Student: The target is UPF0235 protein DCMF_09315, from Peptococcaceae.

Target sequence: MIDLVDKGNRIAFKVKVQPRASKSEIAGIIGDAVKLRITSPPVDGAANEAVIRFFADLFRKPAKDIAIISGLLSRNKIVEISGLSLSEAKKAFQIE

Starting nanobody, numbered sequentially along the chain: EVQLVESGGGLVQAGGSLRLSCVASGISISHDTMAWYRQPPGNERDWVATIIEDVAFYADSVKGRFTVSRDNAKNTLYLQMNSLEPEDTATYYCWDHDHDIWGQGTLVTVSS

Predicted starting complex, target first:
């Protein structure tokens, strides 16, 4: 199942990215990851920027609070969000 | 001096196992986000696994076969690789995300 790592002030989790989608959206949980569709092309820099913008918008946080801490060149990425509670993350990902 | 040194690579037949070690000196890795990457011949570095606190994340291609762990007393990160396939052939790198330090790499060759 998905792991949400609570580092006190930060939540980290795995994301599987699907680029070139018609709209940006969370498409559910797949295995251990949040499946995220993004509209950007599959170029790594553009995909990473789209992931950051998506979560910044979703959680109403500045882009600097969203980091991709692993998988910058991969469709499997680890995202870390500062100032996010575990309950906020669970609600957004429709867990429990 | 701050450095990460990987070891444990070598030649192994498909289906075999290897355990890689990454020993840190000059820094403590006990609370750092640490990762393993690999670079197959002629390709770019590819993410393998990341450990945050006590929770490990894996790329889909290695999940269920590879296990990352950390021994804080030895300041060492491990990668246990089981059920190795020729596609796992690569130079494996240890990375400390928090200090942005890479090791020199250790070569793993999996023969069919």
């Amino acid at each position: 199942m998905i792991d949400l790592v609570d580092k006190g002030n930060r939540i980290a989790f795995k994301v599987k990215v699907q680029p070139r989608a018609s709209k940006s959206e969370i498409a559910g949980i797949i295995g251990d990851a949040v499946k995220l569709r993004i509209t950007s092309p599959p170029v790594d820099g553009a995909a990473n920027e789209a992931v950051i913008r998506f979560f910044a918008d979703l959680f109403r946080k500045p882009a600097k609070d969203i980091a991709i801490i692993s998988g910058l060149l991969s469709r499997n990425k680890i995202v870390e969000i500062s100032g996010l509670s575990l309950s906020e993350a669970k609600k957004a990902f429709q867990i429990e | 001096e701050v450095q990460l040194v990987e070891s444990g690579g070598g030649l192994v037949q498909a289906g075999g196992s290897l355990r890689l070690s990454c020993v840190a000196s000059g820094i403590s890795i006990s609370h750092d986000t640490m990762a393993w990457y690999r670079q197959p011949p002629g390709n770019e570095r590819d993410w393998v696994a990341t450990i945050i606190e006590d929770v490990a994340f894996y790329a889909d291609s290695v999940k269920g076969r590879f296990t990352v762990s950390r021994d804080n007393a030895k300041n060492t990160l491990y990668l246990q690789m089981n059920s190795l396939e020729p596609e796992d052939t690569a130079t494996y790198y240890c990375w400390d995300h928090d200090h942005d330090i890479w090791g020199q790499g250790t070569l793993v060759t999996v023969s069919s």

Tutor: Every structure and outcome here comes from a prediction model, and none from a binding measurement.

Student: Is the binder's F57Y variant expected to keep, gain or lose binding to the target?

Tutor: It is likely to lose a great deal. In the starting design, our first baseline, F57 lies in CDR2 and rests against the target's D3, V5, F13, K14 and I78. With tyrosine, the model cannot place the binder reliably. The only addition is a hydroxyl, which perhaps lacks room or a hydrogen-bonding partner in this partly hydrophobic patch.

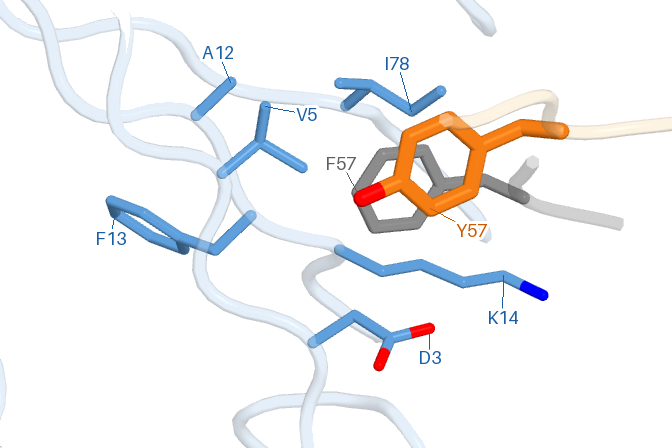
F57Y beside target D3, V5, A12, F13, K14 and I78, with the old side chain gray, the new one orange and target residues blue. Here and below, any dashes link polar atoms that lie close in one sampled model; the description keeps to bonds found in a majority of the models.

Student: Does F57M tend to improve or spoil predicted binding?

Tutor: It tends to spoil it badly, leaving no dependable binding geometry. Methionine is hydrophobic but flexible, and has no flat ring to lay against target V5, F13 and I78. That suggests greasiness alone is not enough here.

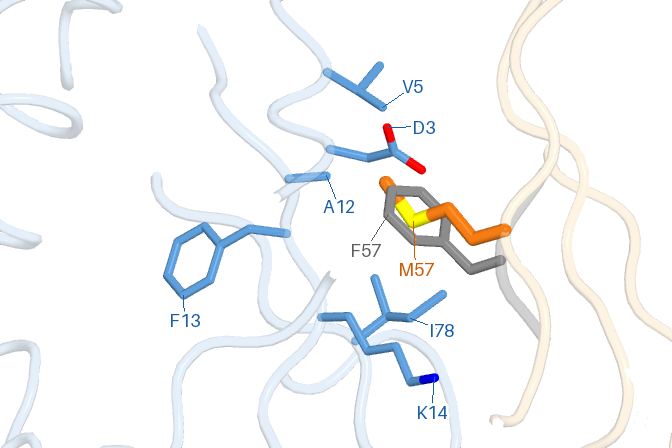
F57M with target D3, V5, A12, F13, K14 and I78.

Student: Is the design with T33V, T50I and H97I predicted to improve on the baseline?

Tutor: No, it is a large step backward. In the baseline, T33 in CDR1 grazes target K7 and I69, T50 in CDR2 packs against and hydrogen-bonds to target S70, and H97 in CDR3 leans on target I69. The variant's placement is uncertain. All three replacements are nonpolar, and isoleucine cannot make the side-chain bond to S70, but this design cannot tell us which substitution does the harm.

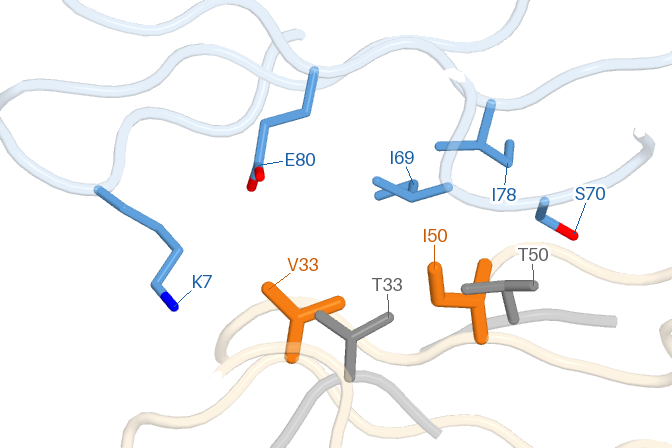
T50I and T33V with target K7, I69, S70, I78 and E80.

Student: True or false: I52P makes the nanobody a weaker binder in the model.

Tutor: True, it is predicted to be weaker. I52, in CDR2, fits against target V5, K7 and I69, whereas the proline variant has no trustworthy placement. Proline reaches less far and restricts the backbone, so it may both lose that packing and distort the loop.

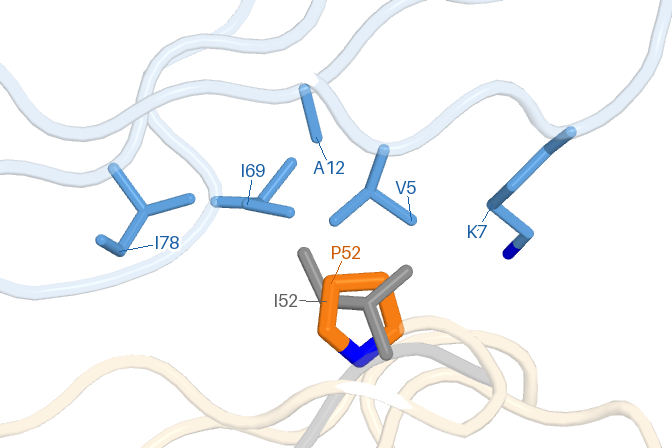
I52P with target V5, K7, A12, I69 and I78.

Student: Should we expect V55L to keep, gain or lose binding?

Tutor: It is likely to lose heavily. V55, in CDR2, sits against D3 and V5 in a loop region of the target. With leucine, the model settles on no convincing complex. Both side chains are hydrophobic, so the spot may favor valine's short, branched shape.

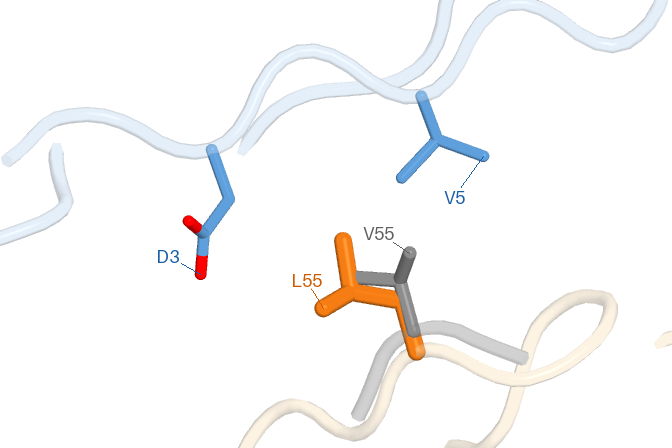
V55L with target D3 and V5.

Student: Does E53L tend to help or hurt binding in the predictions?

Tutor: It tends to improve it. E53, in CDR2, only brushes target K7, and leucine lightly touches V5, D6 and K7. Trading an acid for a nonpolar side chain might suit the neighborhood of V5 and the acidic D6, though such faint contacts do not fully explain the gain. E53L joins the baseline.

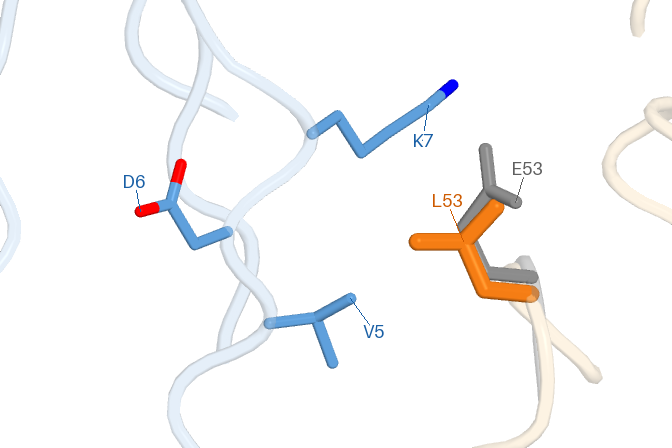
E53L with target V5, D6 and K7.

Student: Is F57L predicted to be an improvement on this baseline?

Tutor: No, it is a major step backward. The contacts that F57 makes with target D3, V5, F13, K14 and I78 give way to an unresolved binding mode. Leucine fares as poorly as methionine and tyrosine, so this site seems to want a flat ring with no polar tip.

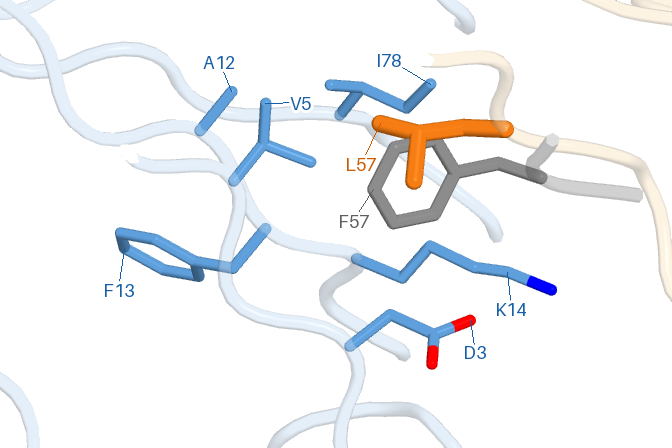
F57L with target D3, V5, A12, F13, K14 and I78.

Student: True or false: D54T weakens predicted binding.

Tutor: False; predicted binding barely shifts. Neither aspartate nor threonine at this CDR2 position makes a lasting contact with the target, which probably explains the tolerance. The binder's framework residue D60 gains packing against target N76, with no evident benefit. The baseline keeps D54.

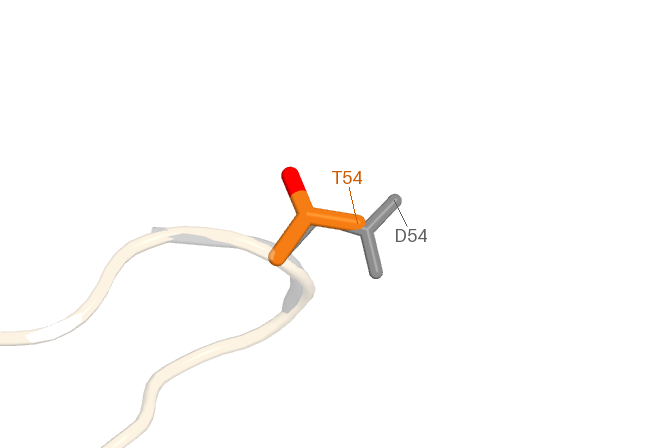
D54T, with no target residue close enough to be drawn.

Student: Is the design with H31G, I52Y and H97Y expected to keep, gain or lose binding?

Tutor: It is likely to gain a great deal. Y52 retains isoleucine's contacts with target V5 and K7, also packs against the strand residues A12, I69 and E80, and hydrogen-bonds to E80. Y97 rests on target I69 as histidine does. In CDR1, H31 has no persistent contact, while G31 skims target K7.

Elsewhere, binder L53 settles against target K7, the backbone of binder D60 hydrogen-bonds to target N76, and binder F57 loses its packing on target D3. Tyrosine at 52 looks well suited, with a ring for the nonpolar surface and a hydroxyl for the acid, but the gain belongs to the three substitutions together. All three enter the baseline.

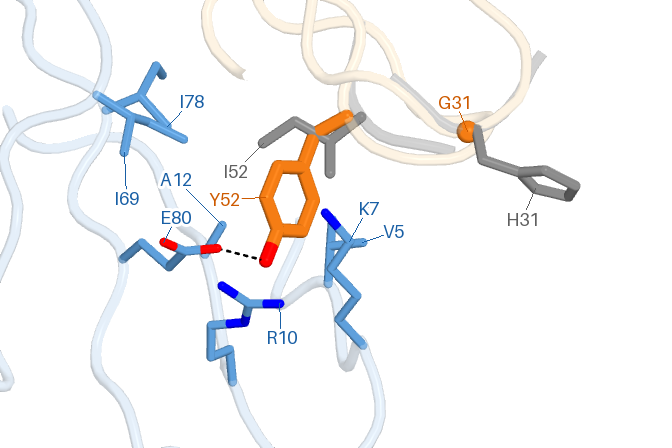
I52Y and H31G with target V5, K7, R10, A12, I69, I78 and E80.

Student: Does T50I by itself tend to improve or spoil modelled binding?

Tutor: It tends to spoil it severely. T50 hydrogen-bonds to target S70, and isoleucine exchanges that for packing against target I69 and I78. The binder's framework contacts shift too: Y37 bonds to target S70 instead of the G71 backbone, W47 gains a bond to the target's N76 backbone, and D60 loses its backbone bond to N76. I infer that the small polar threonine helps seat the binder, and that extra hydrophobic contact is a poor replacement.

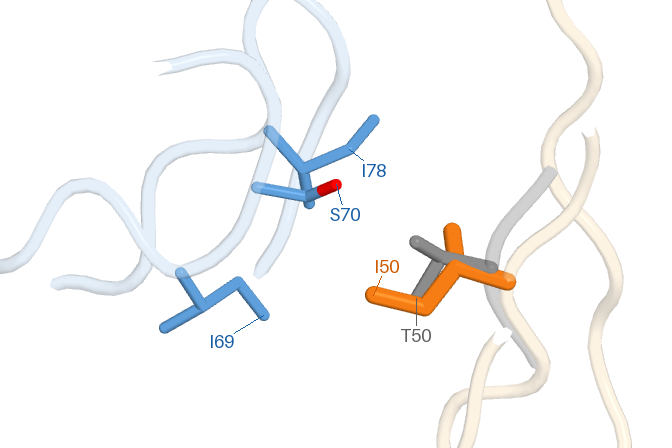
T50I with target I69, S70 and I78.

Student: Is G31D predicted to beat the baseline?

Tutor: No, the two are roughly equal. Glycine and aspartate both make only glancing contact with target K7. An acid near a lysine might seem attractive, but no salt bridge appears, and this position seems peripheral. G31 stays.

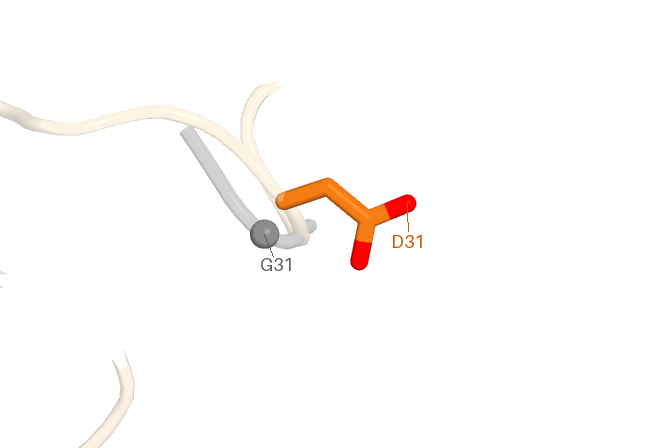
G31D, with no target residue near enough to be drawn.

Student: True or false: G31V, Y52A and L53Y together make a weaker binder in the model.

Tutor: True, it is predicted to be much weaker, and its position on the target becomes unclear. Alanine cannot span Y52's contacts with target V5, K7, A12, I69 and E80, nor hydrogen-bond to E80. Meanwhile, positions 31 and 53 both grow bulkier beside target K7. Losing the ring at 52 is a plausible cause, but crowding could also contribute.

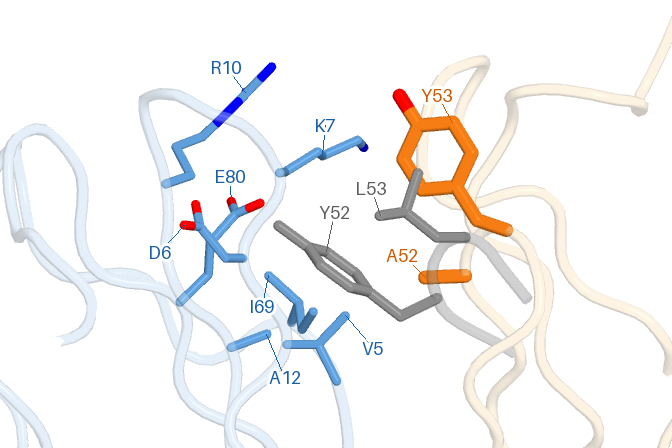
Y52A and L53Y, laid onto the earlier design's pose, with target V5, D6, K7, R10, A12, I69 and E80.

Student: Is W95Q expected to keep, gain or lose binding?

Tutor: It is likely to gain. W95, in CDR3, makes only marginal contact with target I69, and glutamine has no consistent target contact at all. The contacts do not explain the improvement, though they suggest the large ring adds little to the interface. W95Q is carried into the baseline.

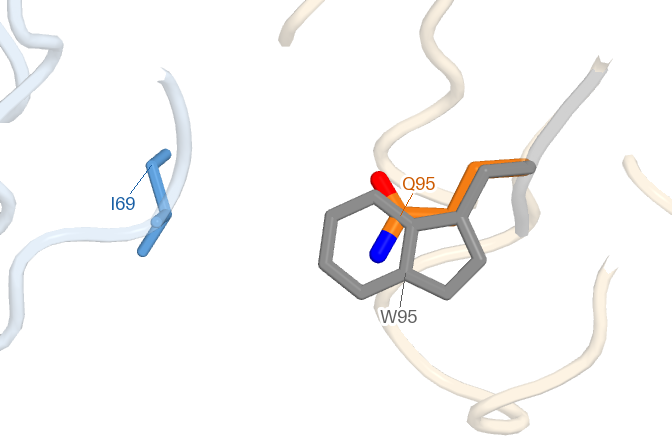
W95Q with target I69.

Student: On this baseline, does F57Y tend to improve or spoil predicted binding?

Tutor: It tends to spoil it badly, just as in the starting design. F57 here nestles against target D3, V5, F13, K14 and I78, and with tyrosine the model again finds no reliable arrangement. The gains elsewhere evidently do not make up for a hydroxyl at this site.

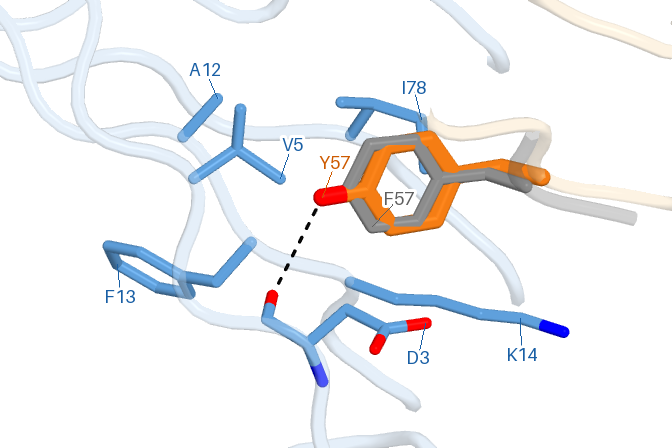
F57Y with target D3, V5, A12, F13, K14 and I78.

Student: Is the design with G31Q, Y52D and Y97F predicted to be an improvement?

Tutor: No, it is a long step backward, with no well-defined complex. Aspartate at 52 removes the ring lying across target V5, A12 and I69, and replaces the hydrogen-bond donor to target E80 with a like charge. Phenylalanine at 97 keeps a ring of the kind that meets target I69, and position 31 only grazes target K7 in the baseline. I suspect Y52D most, although it is not tested alone.

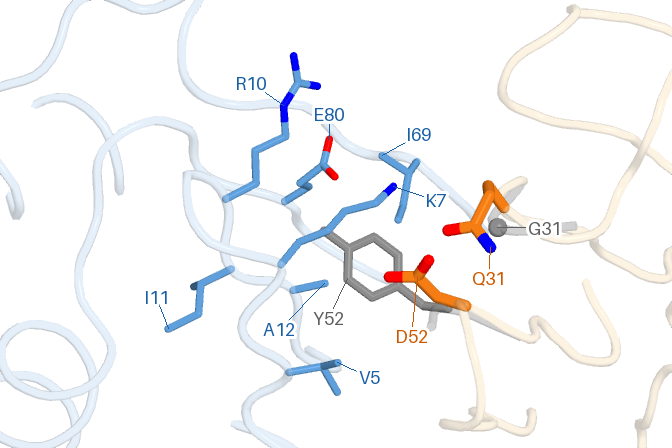
Y52D and G31Q, laid onto the earlier design's pose, with target V5, K7, R10, I11, A12, I69 and E80.

Student: True or false: Y52I, which restores the starting residue, weakens predicted binding.

Tutor: True, it becomes weaker in the model. Isoleucine still packs against target V5, K7 and I69, but no longer reaches A12 or E80, and the hydrogen bond to E80 goes. Binder D60 also loses its backbone bond to target N76. This single substitution shows that tyrosine itself contributes to the prediction, probably through both its reach and its hydroxyl.

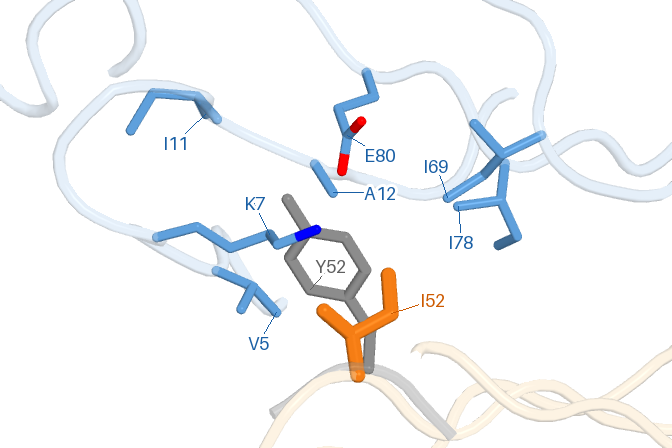
Y52I with target V5, K7, I11, A12, I69, I78 and E80.

Student: Is V55M expected to keep, gain or lose binding?

Tutor: It is likely to lose a lot. Methionine touches target D3 and V5 just as valine does, so the contacts do not account for the drop. Since leucine also fares poorly here, longer side chains may simply fit less well.

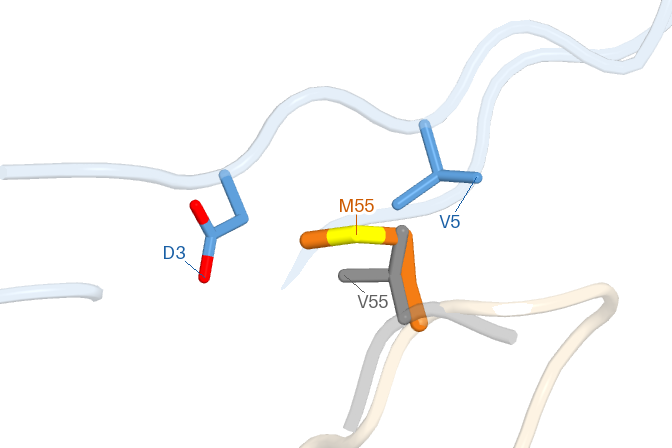
V55M with target D3 and V5.

Student: Do L53D, Y97R and H99Y together tend to improve or spoil modelled binding?

Tutor: They tend to spoil it greatly, and the binder's placement becomes doubtful. In the baseline, L53 packs against target V5 and K7, Y97 lies on target I69, and H99 in CDR3 has no stable contact. Two substitutions put charges where the binder meets nonpolar side chains, which could be costly, but their effects cannot be separated.

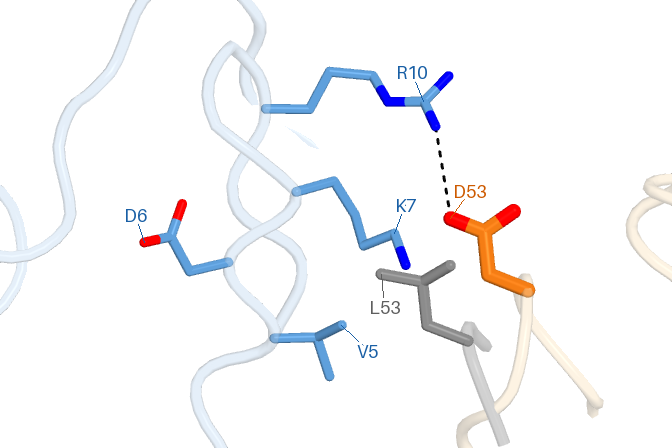
L53D with target V5, D6, K7 and R10.

Student: Is the design with Y52L, L53D and V55S predicted to improve on the baseline?

Tutor: No, it falls far behind. L52 keeps contact with target V5 and K7 but loses A12, I69 and E80, hydrogen bond included. D53 holds on to target K7 but loses V5, and S55 retains target V5 but loses D3. CDR2 thus covers less of the target at each changed position, which probably explains the loss without singling out one substitution.

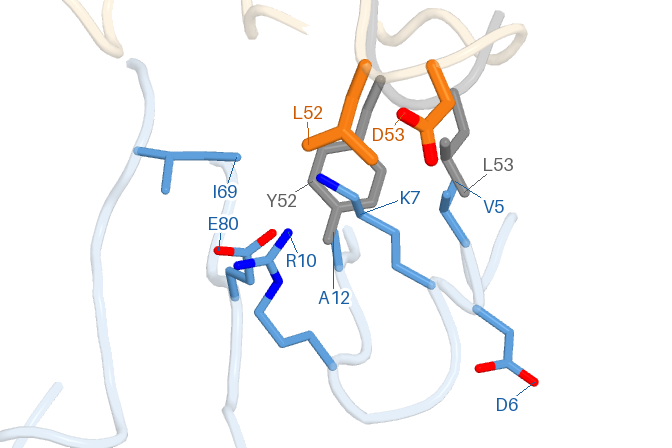
Y52L and L53D with target V5, D6, K7, R10, A12, I69 and E80.

Student: Which design is best overall?

Tutor: The one carrying H31G, I52Y, E53L, W95Q and H97Y. It is predicted to bind far better than the starting design, and the model is confident about its interface.

Final sequence: EVQLVESGGGLVQAGGSLRLSCVASGISISGDTMAWYRQPPGNERDWVATIYLDVAFYADSVKGRFTVSRDNAKNTLYLQMNSLEPEDTATYYCQDYDHDIWGQGTLVTVSS

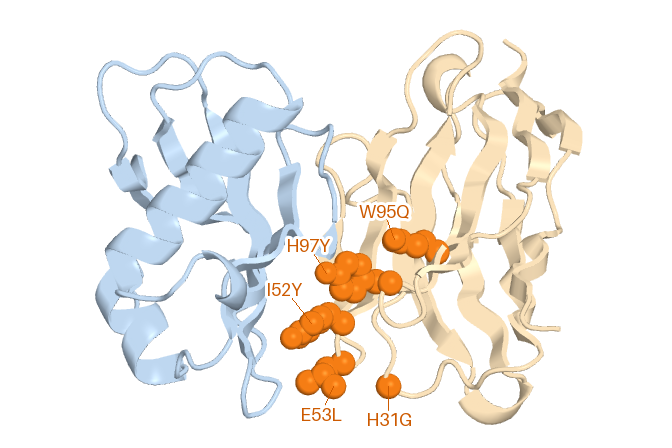
The whole final complex, with the target pale blue, the binder pale orange and the side chains that differ from the start as orange spheres.

Student: What does this target want from a binder?

Tutor: The predictions favor a closely fitted CDR2. They prefer threonine at 50 to hydrogen-bond with target S70, and tyrosine at 52 to cover target V5, K7, A12 and I69 while bonding to E80. They favor leucine over glutamate at 53, beside target V5 and K7, a compact valine at 55 against target D3 and V5, and phenylalanine at 57 against target V5, F13, K14 and I78.

In CDR3, Y97 rests on target I69, though its own benefit is never isolated, and glutamine is preferred to tryptophan at 95. Binder positions 31 and 54 tolerate the single substitutions tried.

Other modelled contacts are never tested by substitution. Binder W47 packs against target S70, G71, N76 and I78, binder Y37 bonds to the target's G71 backbone, and the backbone of binder Y58 bonds to target K14. Binder D60 forms salt bridges with target K14 and K16, although it sits near the like-charged target D32, which pairs with binder K63.

The predictions argue against replacing F57, even with tyrosine, lengthening the side chain at 55, giving up the hydroxyl at 50, or shrinking Y52. Charges at 52, 53 and 97 also look risky, though the evidence at 52 and 97 comes only from combined substitutions. Throughout, the model favors shape and well-placed hydroxyls over hydrophobicity alone.